# Designing a nanobody against a YbaB/EbfC protein

The target is a YbaB/EbfC DNA-binding family protein from Amginevirus. All structures and outcomes here are computed, and none has been tested experimentally.

Target sequence: MSNFVHVGRVSLTGRRGAEDVDVVVGVRADHGEVVLSVDGCQSPVPPLNVDQAQRLATLVASAATKASELAAAYRTYQSALQAAEDAFAEATRREVGA

Starting nanobody: DVQLVESGGGVVQPGGSLRLSCVASGYTGIFHSMGWYRQAPGKEREKVAHIYYDGETKYADSAKGRFTISRDESKNTVYLQMNSLRPEDTAAYYCRAFSLELRRAYWGQGTLVTVSS

Predicted complex (target, then binder):
Amino acid sequence: MSNFVHVGRVSLTGRRGAEDVDVVVGVRADHGEVVLSVDGCQSPVPPLNVDQAQRLATLVASAATKASELAAAYRTYQSALQAAEDAFAEATRREVGA
Amino acid sequence: DVQLVESGGGVVQPGGSLRLSCVASGYTGIFHSMGWYRQAPGKEREKVAHIYYDGETKYADSAKGRFTISRDESKNTVYLQMNSLRPEDTAAYYCRAFSLELRRAYWGQGTLVTVSS
């Protein structure tokens, strides 16, 4: 009987028109290890013990939060830059249009 | 050693049907996924259909509505029912199985499907 338990997968959008790729997760029950791999990839991540798997999950969650925060900050910066450019253009138009 | 053997290819007229089979041997676990790719002459190999360990299926747009993937109770044999075949379905069809346990994909040698008048 297999000592392996399938947990699930996350589908990722392929780049440059490539097909979607799955990150797949399972457990080697006899070793107490988490296995991660990319379906179709031939350079798989080594098995993780429980502590390593928990630390990786924490880092990925933190990175997702940071990505959201930075994207919001970037949009704010872009809006402010556009407003400054518009104000400069308006001021220039008044000066010339006299 | 893990081996995948395809069968069921052949020559069929447009609008016809074929059923491909792929039998895996040499593996005692359950593959994360099994499925079918195809390659027509001069084209890149493309995904056609896959079935996952939990029974979920995915199809390429070119296969949706015409092809059906299924598997037997043992989960070591996968089938591709191909209906309403068109000349553009002509290709070598390859079975692929992915073992997450072994972190490795396996391929069959392929079976030829020819759709012609």
């Amino acid at each position: 009987m297999s000592n392996f338990v399938h947990v699930g997968r996350v589908s990722l959008t392929g780049r440059r028109g490539a097909e979607d790729v799955d990150v797949v997760v399972g457990v080697r029950a006899d070793h107490g290890e988490v296995v991660l791999s990319v379906d179709g990839c031939q350079s798989p991540v080594p098995p993780l013990n429980v502590d390593q798997a928990q630390r990786l999950a924490t880092l990925v969650a933190s990175a997702a939060t940071k990505a959201s925060e930075l994207a919001a900050a970037y949009r704010t910066y872009q809006s402010a830059l556009q407003a400054a450019e518009d104000a400069f253009a308006e001021a220039t138009r008044r000066e010339v249009g006299a | 050693d893990v081996q995948l053997v395809e069968s069921g290819g052949g020559v069929v007229q447009p609008g016809g049907s074929l059923r491909l089979s792929c039998v895996a041997s040499g593996y005692t676990g359950i593959f994360h996924s099994m499925g079918w790719y195809r390659q027509a002459p001069g084209k890149e190999r493309e995904k056609v259909a896959h079935i996952y360990y939990d029974g979920e299926t995915k199809y390429a747009d070119s296969a949706k509505g015409r092809f059906t993937i299924s598997r037997d109770e043992s989960k070591n044999t996968v089938y591709l029912q191909m209906n309403s075949l068109r000349p553009e379905d002509t290709a070598a069809y390859y079975c692929r199985a992915f073992s997450l346990e072994l972190r490795r994909a396996y391929w069959g040698q392929g079976t030829l499907v020819t759709v012609s008048s």

Numbering is sequential along each chain, and residues are the binder's unless marked as the target's.

The starting design lies across the target's strands. CDR1 reaches target His6, Arg9 and Val24, while CDR2 forms salt bridges with target Arg9 and Asp22. CDR3 covers a hydrophobic patch around target Phe4 and Val35. Each candidate is compared with the reference, the best design so far.

## The CDR2 and CDR3 contacts

Problem: Is Y52E/Y53R predicted to bind more strongly or more weakly than the reference?

Solution: Much more weakly, with no reliable pose. In the reference, Tyr52 hydrogen-bonds to target Asp22 and Tyr53 rests against target His6. A glutamate near that aspartate and an arginine near target Arg9 may both meet repulsion.

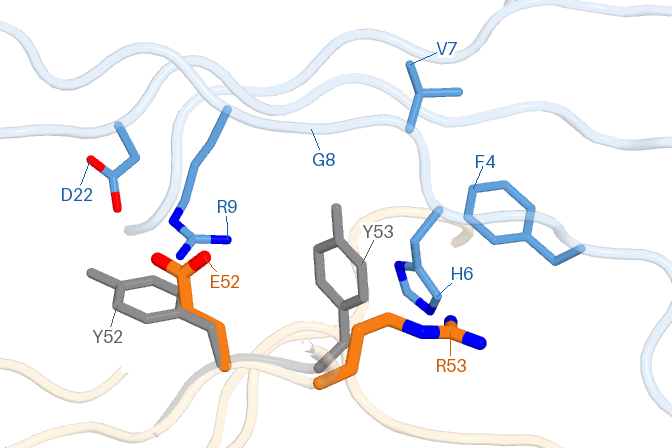
Y52E/Y53R laid onto the earlier pose near target His6, Arg9 and Asp22, with old side chains gray, new ones orange and target residues blue. Each close-up shows one of several predicted models, with close polar atoms joined by dashes; only those that persist from model to model count as bonds in the text.

Problem: Would dropping Y53L/L100V/E101L mean missing a better predicted binder?

Solution: No, predicted binding falls steeply, and the pose is uncertain. Leu100 sat among target Phe4, Val24, Val25 and Val35, where valine may fall short. Leucine at 53 also cannot make a side-chain hydrogen bond.

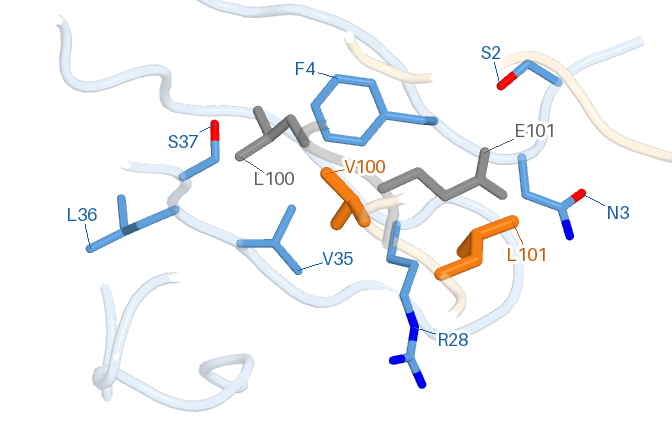
L100V/E101L near target Phe4, Arg28 and Val35.

Problem: Does D54V/R103M make the binder less sticky in the model?

Solution: Yes, far less, and no clear placement emerges. Asp54 paired with target Arg9, and Arg103 hydrogen-bonded to the backbone of target Val45. Neither nonpolar replacement can reproduce those bonds.

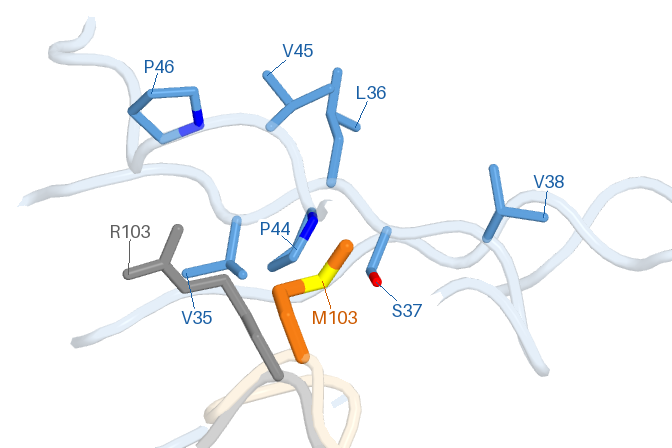
R103M laid onto the earlier pose near target Val35, Pro44 and Val45.

Problem: True or false: K58Y/L100V/R103F costs predicted binding.

Solution: True, a great deal, leaving the pose unresolved. Tyrosine cannot replace the salt bridge from Lys58 to target Asp22, though either CDR3 change could matter as much.

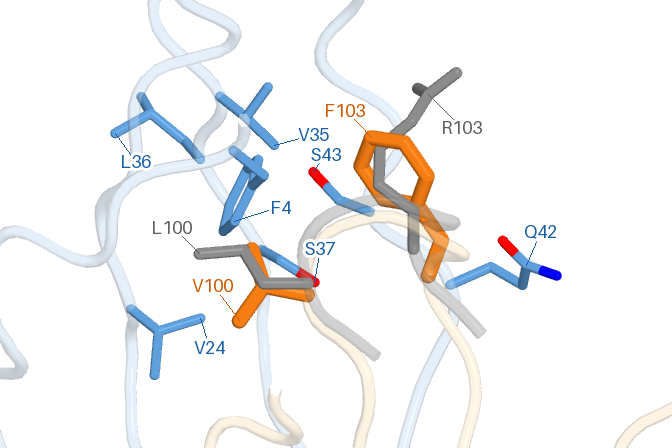
L100V/R103F near target Phe4, Val35 and Gln42.

Problem: Which describes R96D/R103Y in the model, stronger or weaker?

Solution: Far weaker, without a dependable pose. Arg96 paired with target Asp39, so reversing its charge probably brings repulsion. The arginine at 103 is removed too.

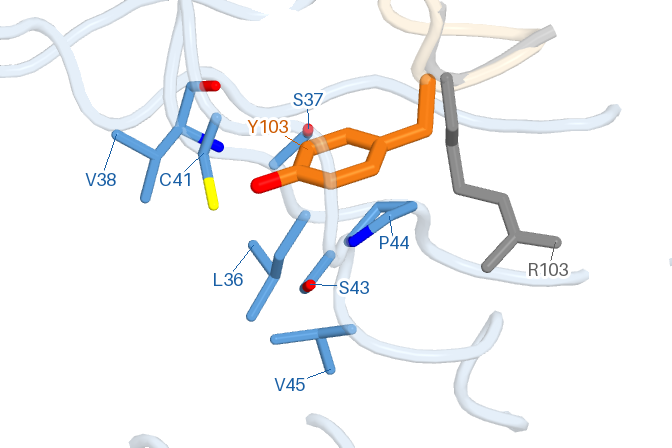
R103Y laid onto the earlier pose near target Ser37, Pro44 and Val45.

Problem: Is a predicted improvement lost by discarding D54E/E101P?

Solution: No, computed binding declines and the placement is doubtful. Glutamate lengthens the acid that met target Arg9, while proline may constrain CDR3 where Glu101 touched target Phe4.

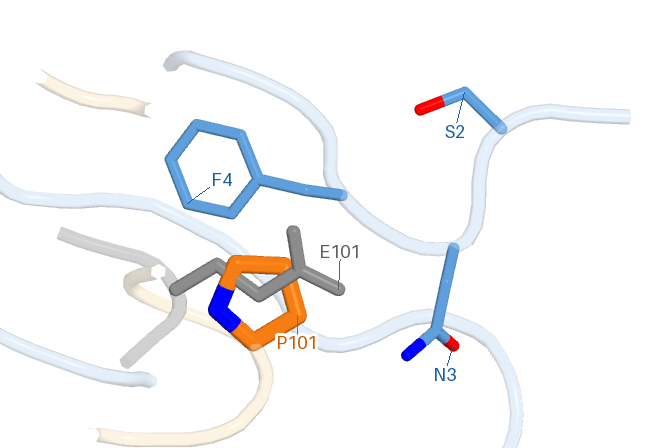
E101P near target Ser2, Asn3 and Phe4.

Problem: Is L100I/E101F expected to loosen the binder's hold?

Solution: Yes, greatly, and the model settles on no pose. Both original residues touched target Phe4, so making this stretch more hydrophobic appears insufficient in itself.

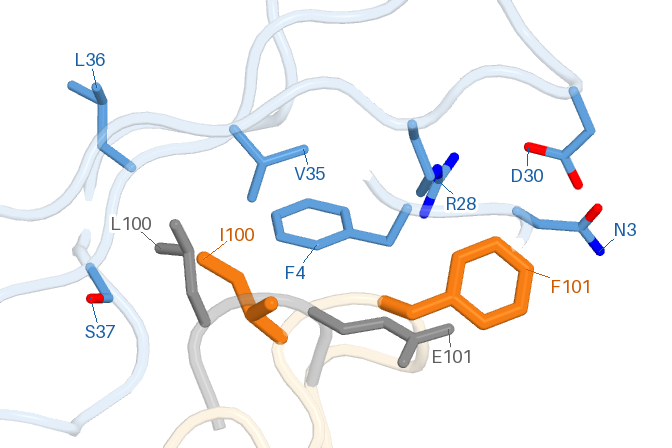
L100I/E101F near target Phe4, Arg28 and Val35.

## CDR1 and its neighbors on the target's strands

Problem: True or false: Y53K/D54E reduces predicted binding.

Solution: True. The binder shifts, Lys53 only grazes target Ser2, and Glu54 leaves target Arg9 for target His6. His32 and Ser33 find new hydrogen bonds, but these apparently fail to offset losses that include Tyr53's bond to the backbone of target Val7.

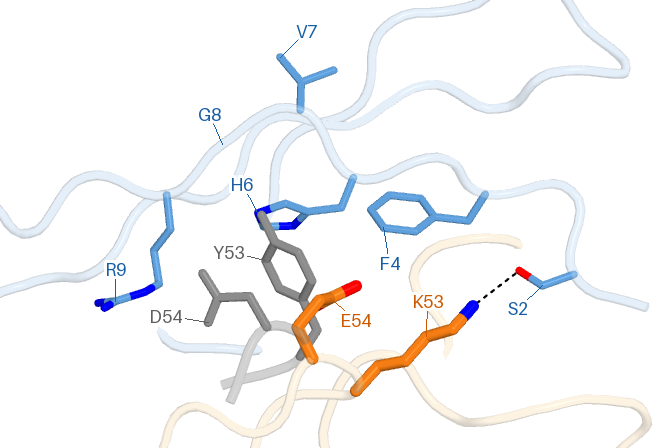
Y53K/D54E near target Ser2, His6 and Arg9.

Problem: Does G29L/Y53H/L100I come out as a stronger or a weaker predicted binder?

Solution: Neither; it is about equivalent, and the reference stays. In a shifted pose, Leu29 and His53 make no lasting contact, while Ile100 still meets target Phe4 and Val35. His32 gains contacts with target Phe4 and Ser37, perhaps balancing the bonds CDR2 loses.

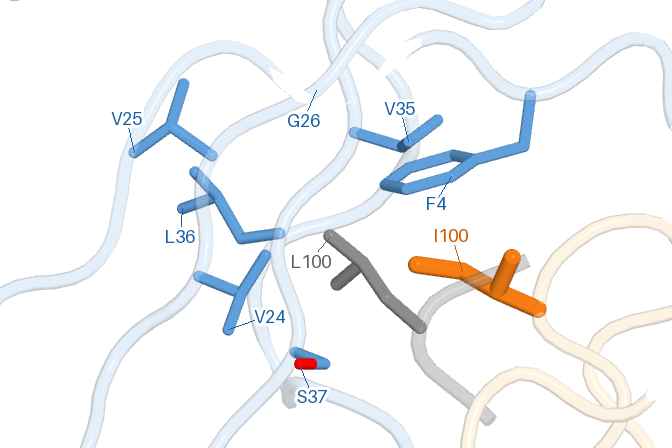
L100I near target Phe4, Val24 and Val35.

Problem: Would setting aside S33T/Y52L/F98L mean missing a better predicted binder?

Solution: Yes, predicted binding improves, and it becomes the reference. The pose shifts. Where Ser33 only brushed target Asp39, Thr33 hydrogen-bonds to the backbone of target Gly40. Leu98 lies against target Cys41 and Gln42, away from Phe98's former partners. Leu52 touches target Asp22 without tyrosine's hydrogen bond. A closer fit to the target's Gly40 loop may explain the gain, though no single change can be credited.

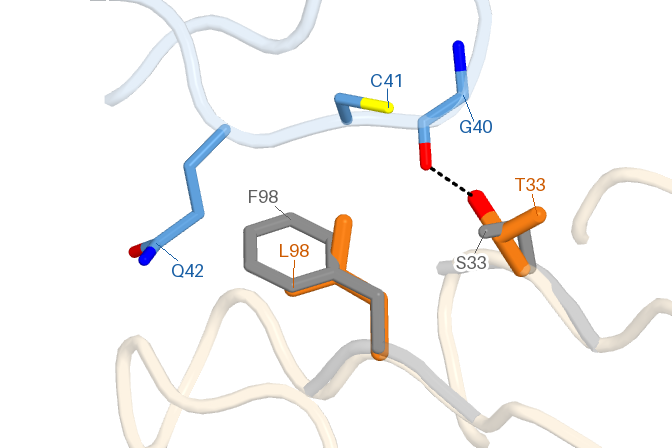
F98L/S33T near target Gly40, Cys41 and Gln42, with the old binder laid onto the new pose.

Problem: Does H32N/L98F make the binder less sticky in the model?

Solution: No, it becomes stickier and is carried forward as the reference. Asn32 keeps histidine's hydrogen bond to target Ser37 but drops the one to target His6. The restored Phe98 adds target Gly40 to leucine's contacts, and Tyr53 gains contact with target Gly8 and a bond to the backbone of target Arg9. A glycine leaves room for a ring to approach, so these gains plausibly outweigh the bonds Thr33 and Lys47 lose.

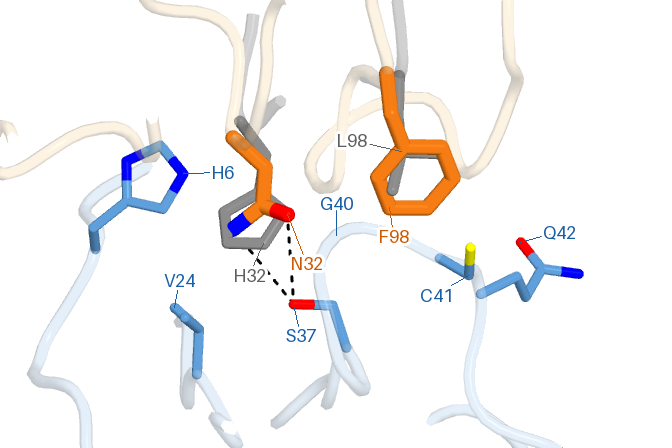
H32N/L98F near target His6, Ser37, Gly40 and Gln42.

## The hydrophobic patch and the target's Arg9 strand

Problem: True or false: L100Y/E101W/R104G costs predicted binding.

Solution: True, heavily, and no trustworthy pose remains. Leu100 fitted against target Phe4, Val35, Leu36 and Ser37, and Glu101 hydrogen-bonded to target Ser2. Bulky rings may crowd this site. Arg104 had no lasting contact, but glycine could loosen the loop.

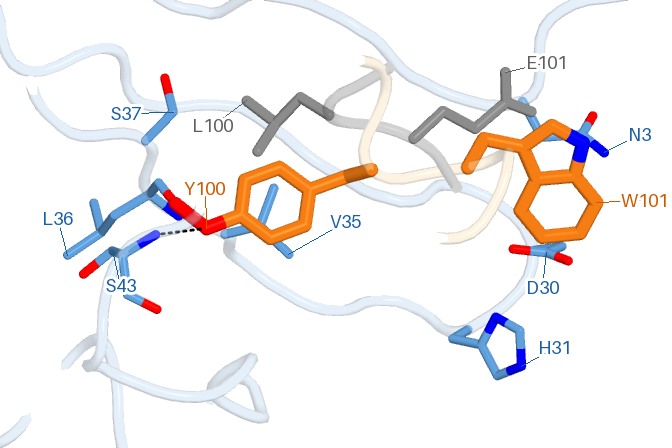
L100Y/E101W near target Asn3, Val35 and Ser37.

Problem: Is Y53Q/K58Y modelled as stronger or weaker than the reference?

Solution: Much weaker. Gln53 only skims the target, where Tyr53 covered target His6, Gly8 and Val24. Tyr58 bonds to target Glu19 but gives up lysine's salt bridge, which in the reference is with target Asp39. Either loss could contribute.

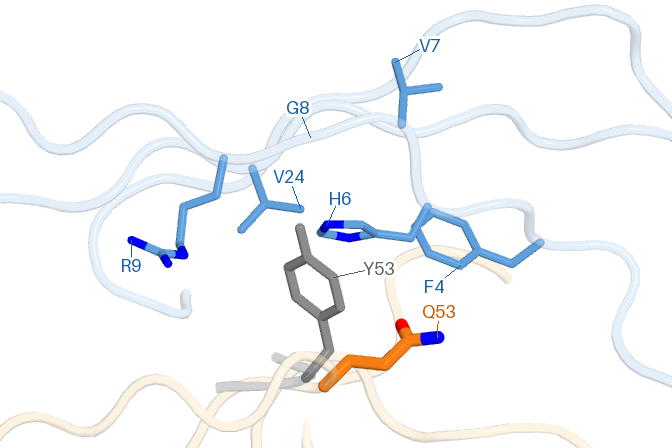
Y53Q near target His6, Gly8 and Val24.

Problem: Would leaving out L52Q/Y53L/D54E forfeit a predicted gain?

Solution: No, computed binding drops sharply. Gln52 makes only glancing contact, Leu53 has no stable partner, and Glu54 trades the salt bridge with target Arg9 for a hydrogen bond to target His6. Keeping the charge does not guarantee keeping the partner.

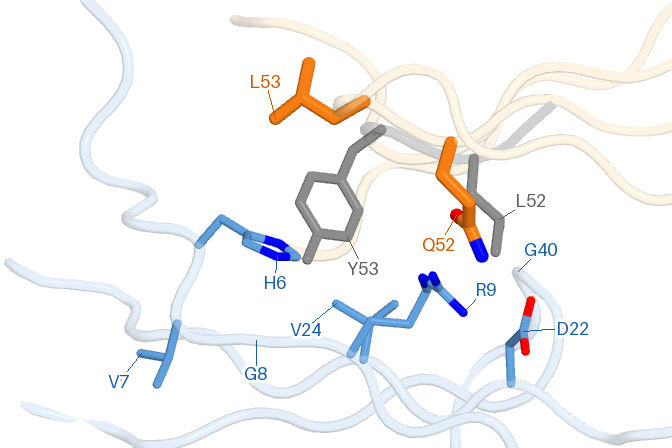
Y53L/L52Q near target His6, Arg9 and Asp22.

Problem: Is Y53H/F98M/L100Y expected to be less sticky?

Solution: Yes, by a wide margin, and its placement is unclear. It alters the side chains covering target Gly8, Gly40 and Val35 together, so the cause cannot be narrowed down.

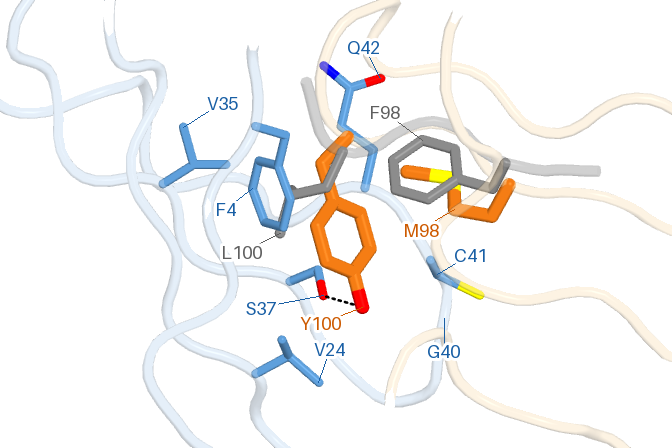
L100Y/F98M near target Phe4, Val35 and Gly40.

Problem: True or false: D54I/E56Q/R103S weakens predicted binding.

Solution: True, severely. Ile54 and Gln56 still touch target Arg9 but cannot form salt bridges, and Ser103 scarcely reaches the surface where arginine met target Gln42 and Pro47. Relieving like-charge contacts with target Asp22 and Arg28 apparently does not compensate.

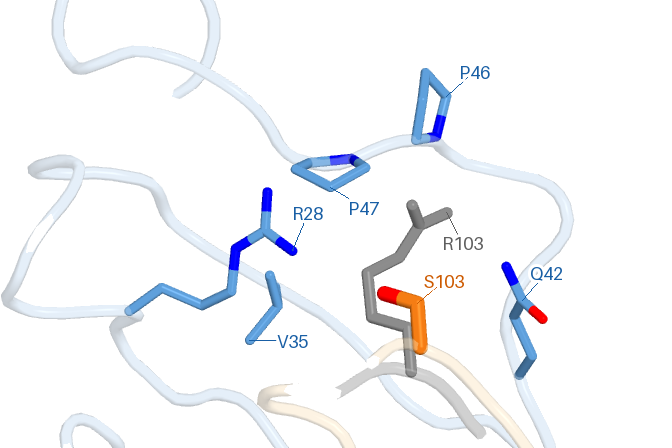
R103S near target Arg28, Gln42 and Pro47.

## Aromatic positions around the interface

Problem: Which describes F31W/F98W, a stronger or a weaker predicted binder?

Solution: A weaker one. Trp31 hardly reaches target His6, like the phenylalanine before it. Trp98 keeps Phe98's partners and adds target Ser37, so the contacts do not explain the decline.

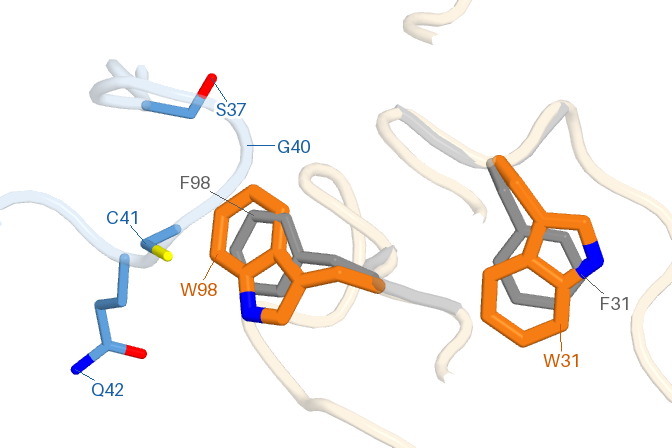
F98W/F31W near target Ser37, Gly40 and Gln42.

Problem: Would passing over Y53N/Y59I mean missing a better predicted binder?

Solution: No, modelled binding is far poorer. Asn53 holds none of tyrosine's contacts, while position 59 only brushes target Glu19 before and after. The lost ring at 53 is the likelier cause, though it is not tested alone.

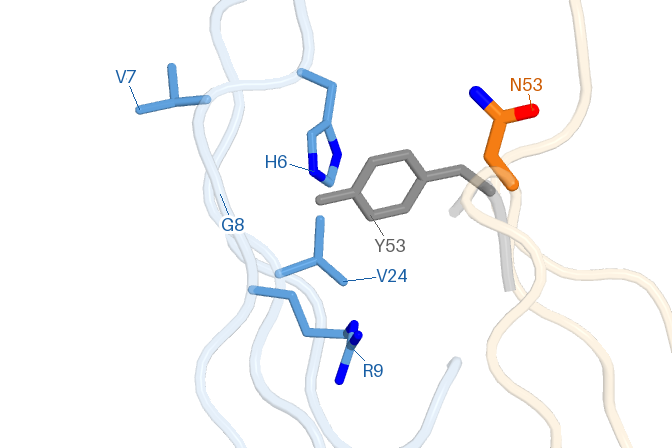
Y53N near target His6, Gly8 and Arg9.

Problem: Does F31W/L52F reduce the binder's predicted stickiness?

Solution: No, it is about equally sticky, and the reference stays. Trp31 remains marginal. Phe52 adds target Arg9 and Val24 to leucine's contact with target Asp22, but the broader contact brings no clear benefit.

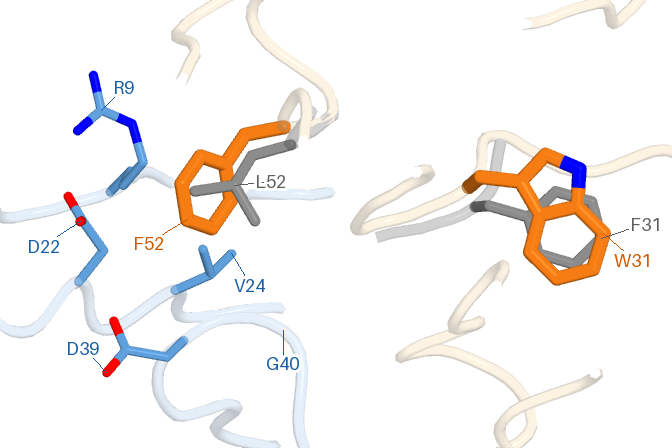
L52F/F31W near target Arg9, Asp22 and Val24.

## The interface as a whole

The best design carries H32N/S33T/Y52L, with Phe98 back in place. It is predicted to bind far better than the start, though its modelled interface is only moderately certain.

Final sequence: DVQLVESGGGVVQPGGSLRLSCVASGYTGIFNTMGWYRQAPGKEREKVAHILYDGETKYADSAKGRFTISRDESKNTVYLQMNSLRPEDTAAYYCRAFSLELRRAYWGQGTLVTVSS

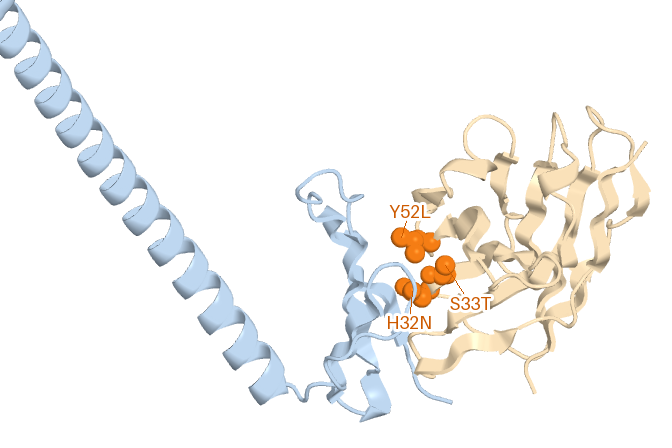
The final complex, with the target pale blue, the binder pale orange and side chains that differ from the start as orange spheres.

The predictions favor a binder that joins the target's strands to its Gly40 loop. Since changes always come in groups, preferences at single positions are inferences.

Along the strands, they favor tyrosine at 53 over target His6, Gly8 and Val24, although histidine is tolerated in a shifted pose of the starting design. Asp54 and Glu56 supply negative charge for target Arg9, and Lys58 supplies positive charge for target Asp39. Position 52 accepts leucine or phenylalanine, and the small polar Asn32 suits target Ser37.

At the target's Gly40 loop, the favored side chains are Thr33 and Phe98. The patch at target Phe4 and Val35 suits a medium aliphatic residue such as Leu100, flanked by Glu101 and the long Arg103.

The predictions argue against removing the acids facing target Arg9, lengthening Asp54, shrinking Tyr53 in the final pose, or putting bulky rings at 100 and 101. Every candidate that replaces Arg103 also fares far worse. Extra hydrophobicity or extra contact does not reliably improve predicted binding to this target.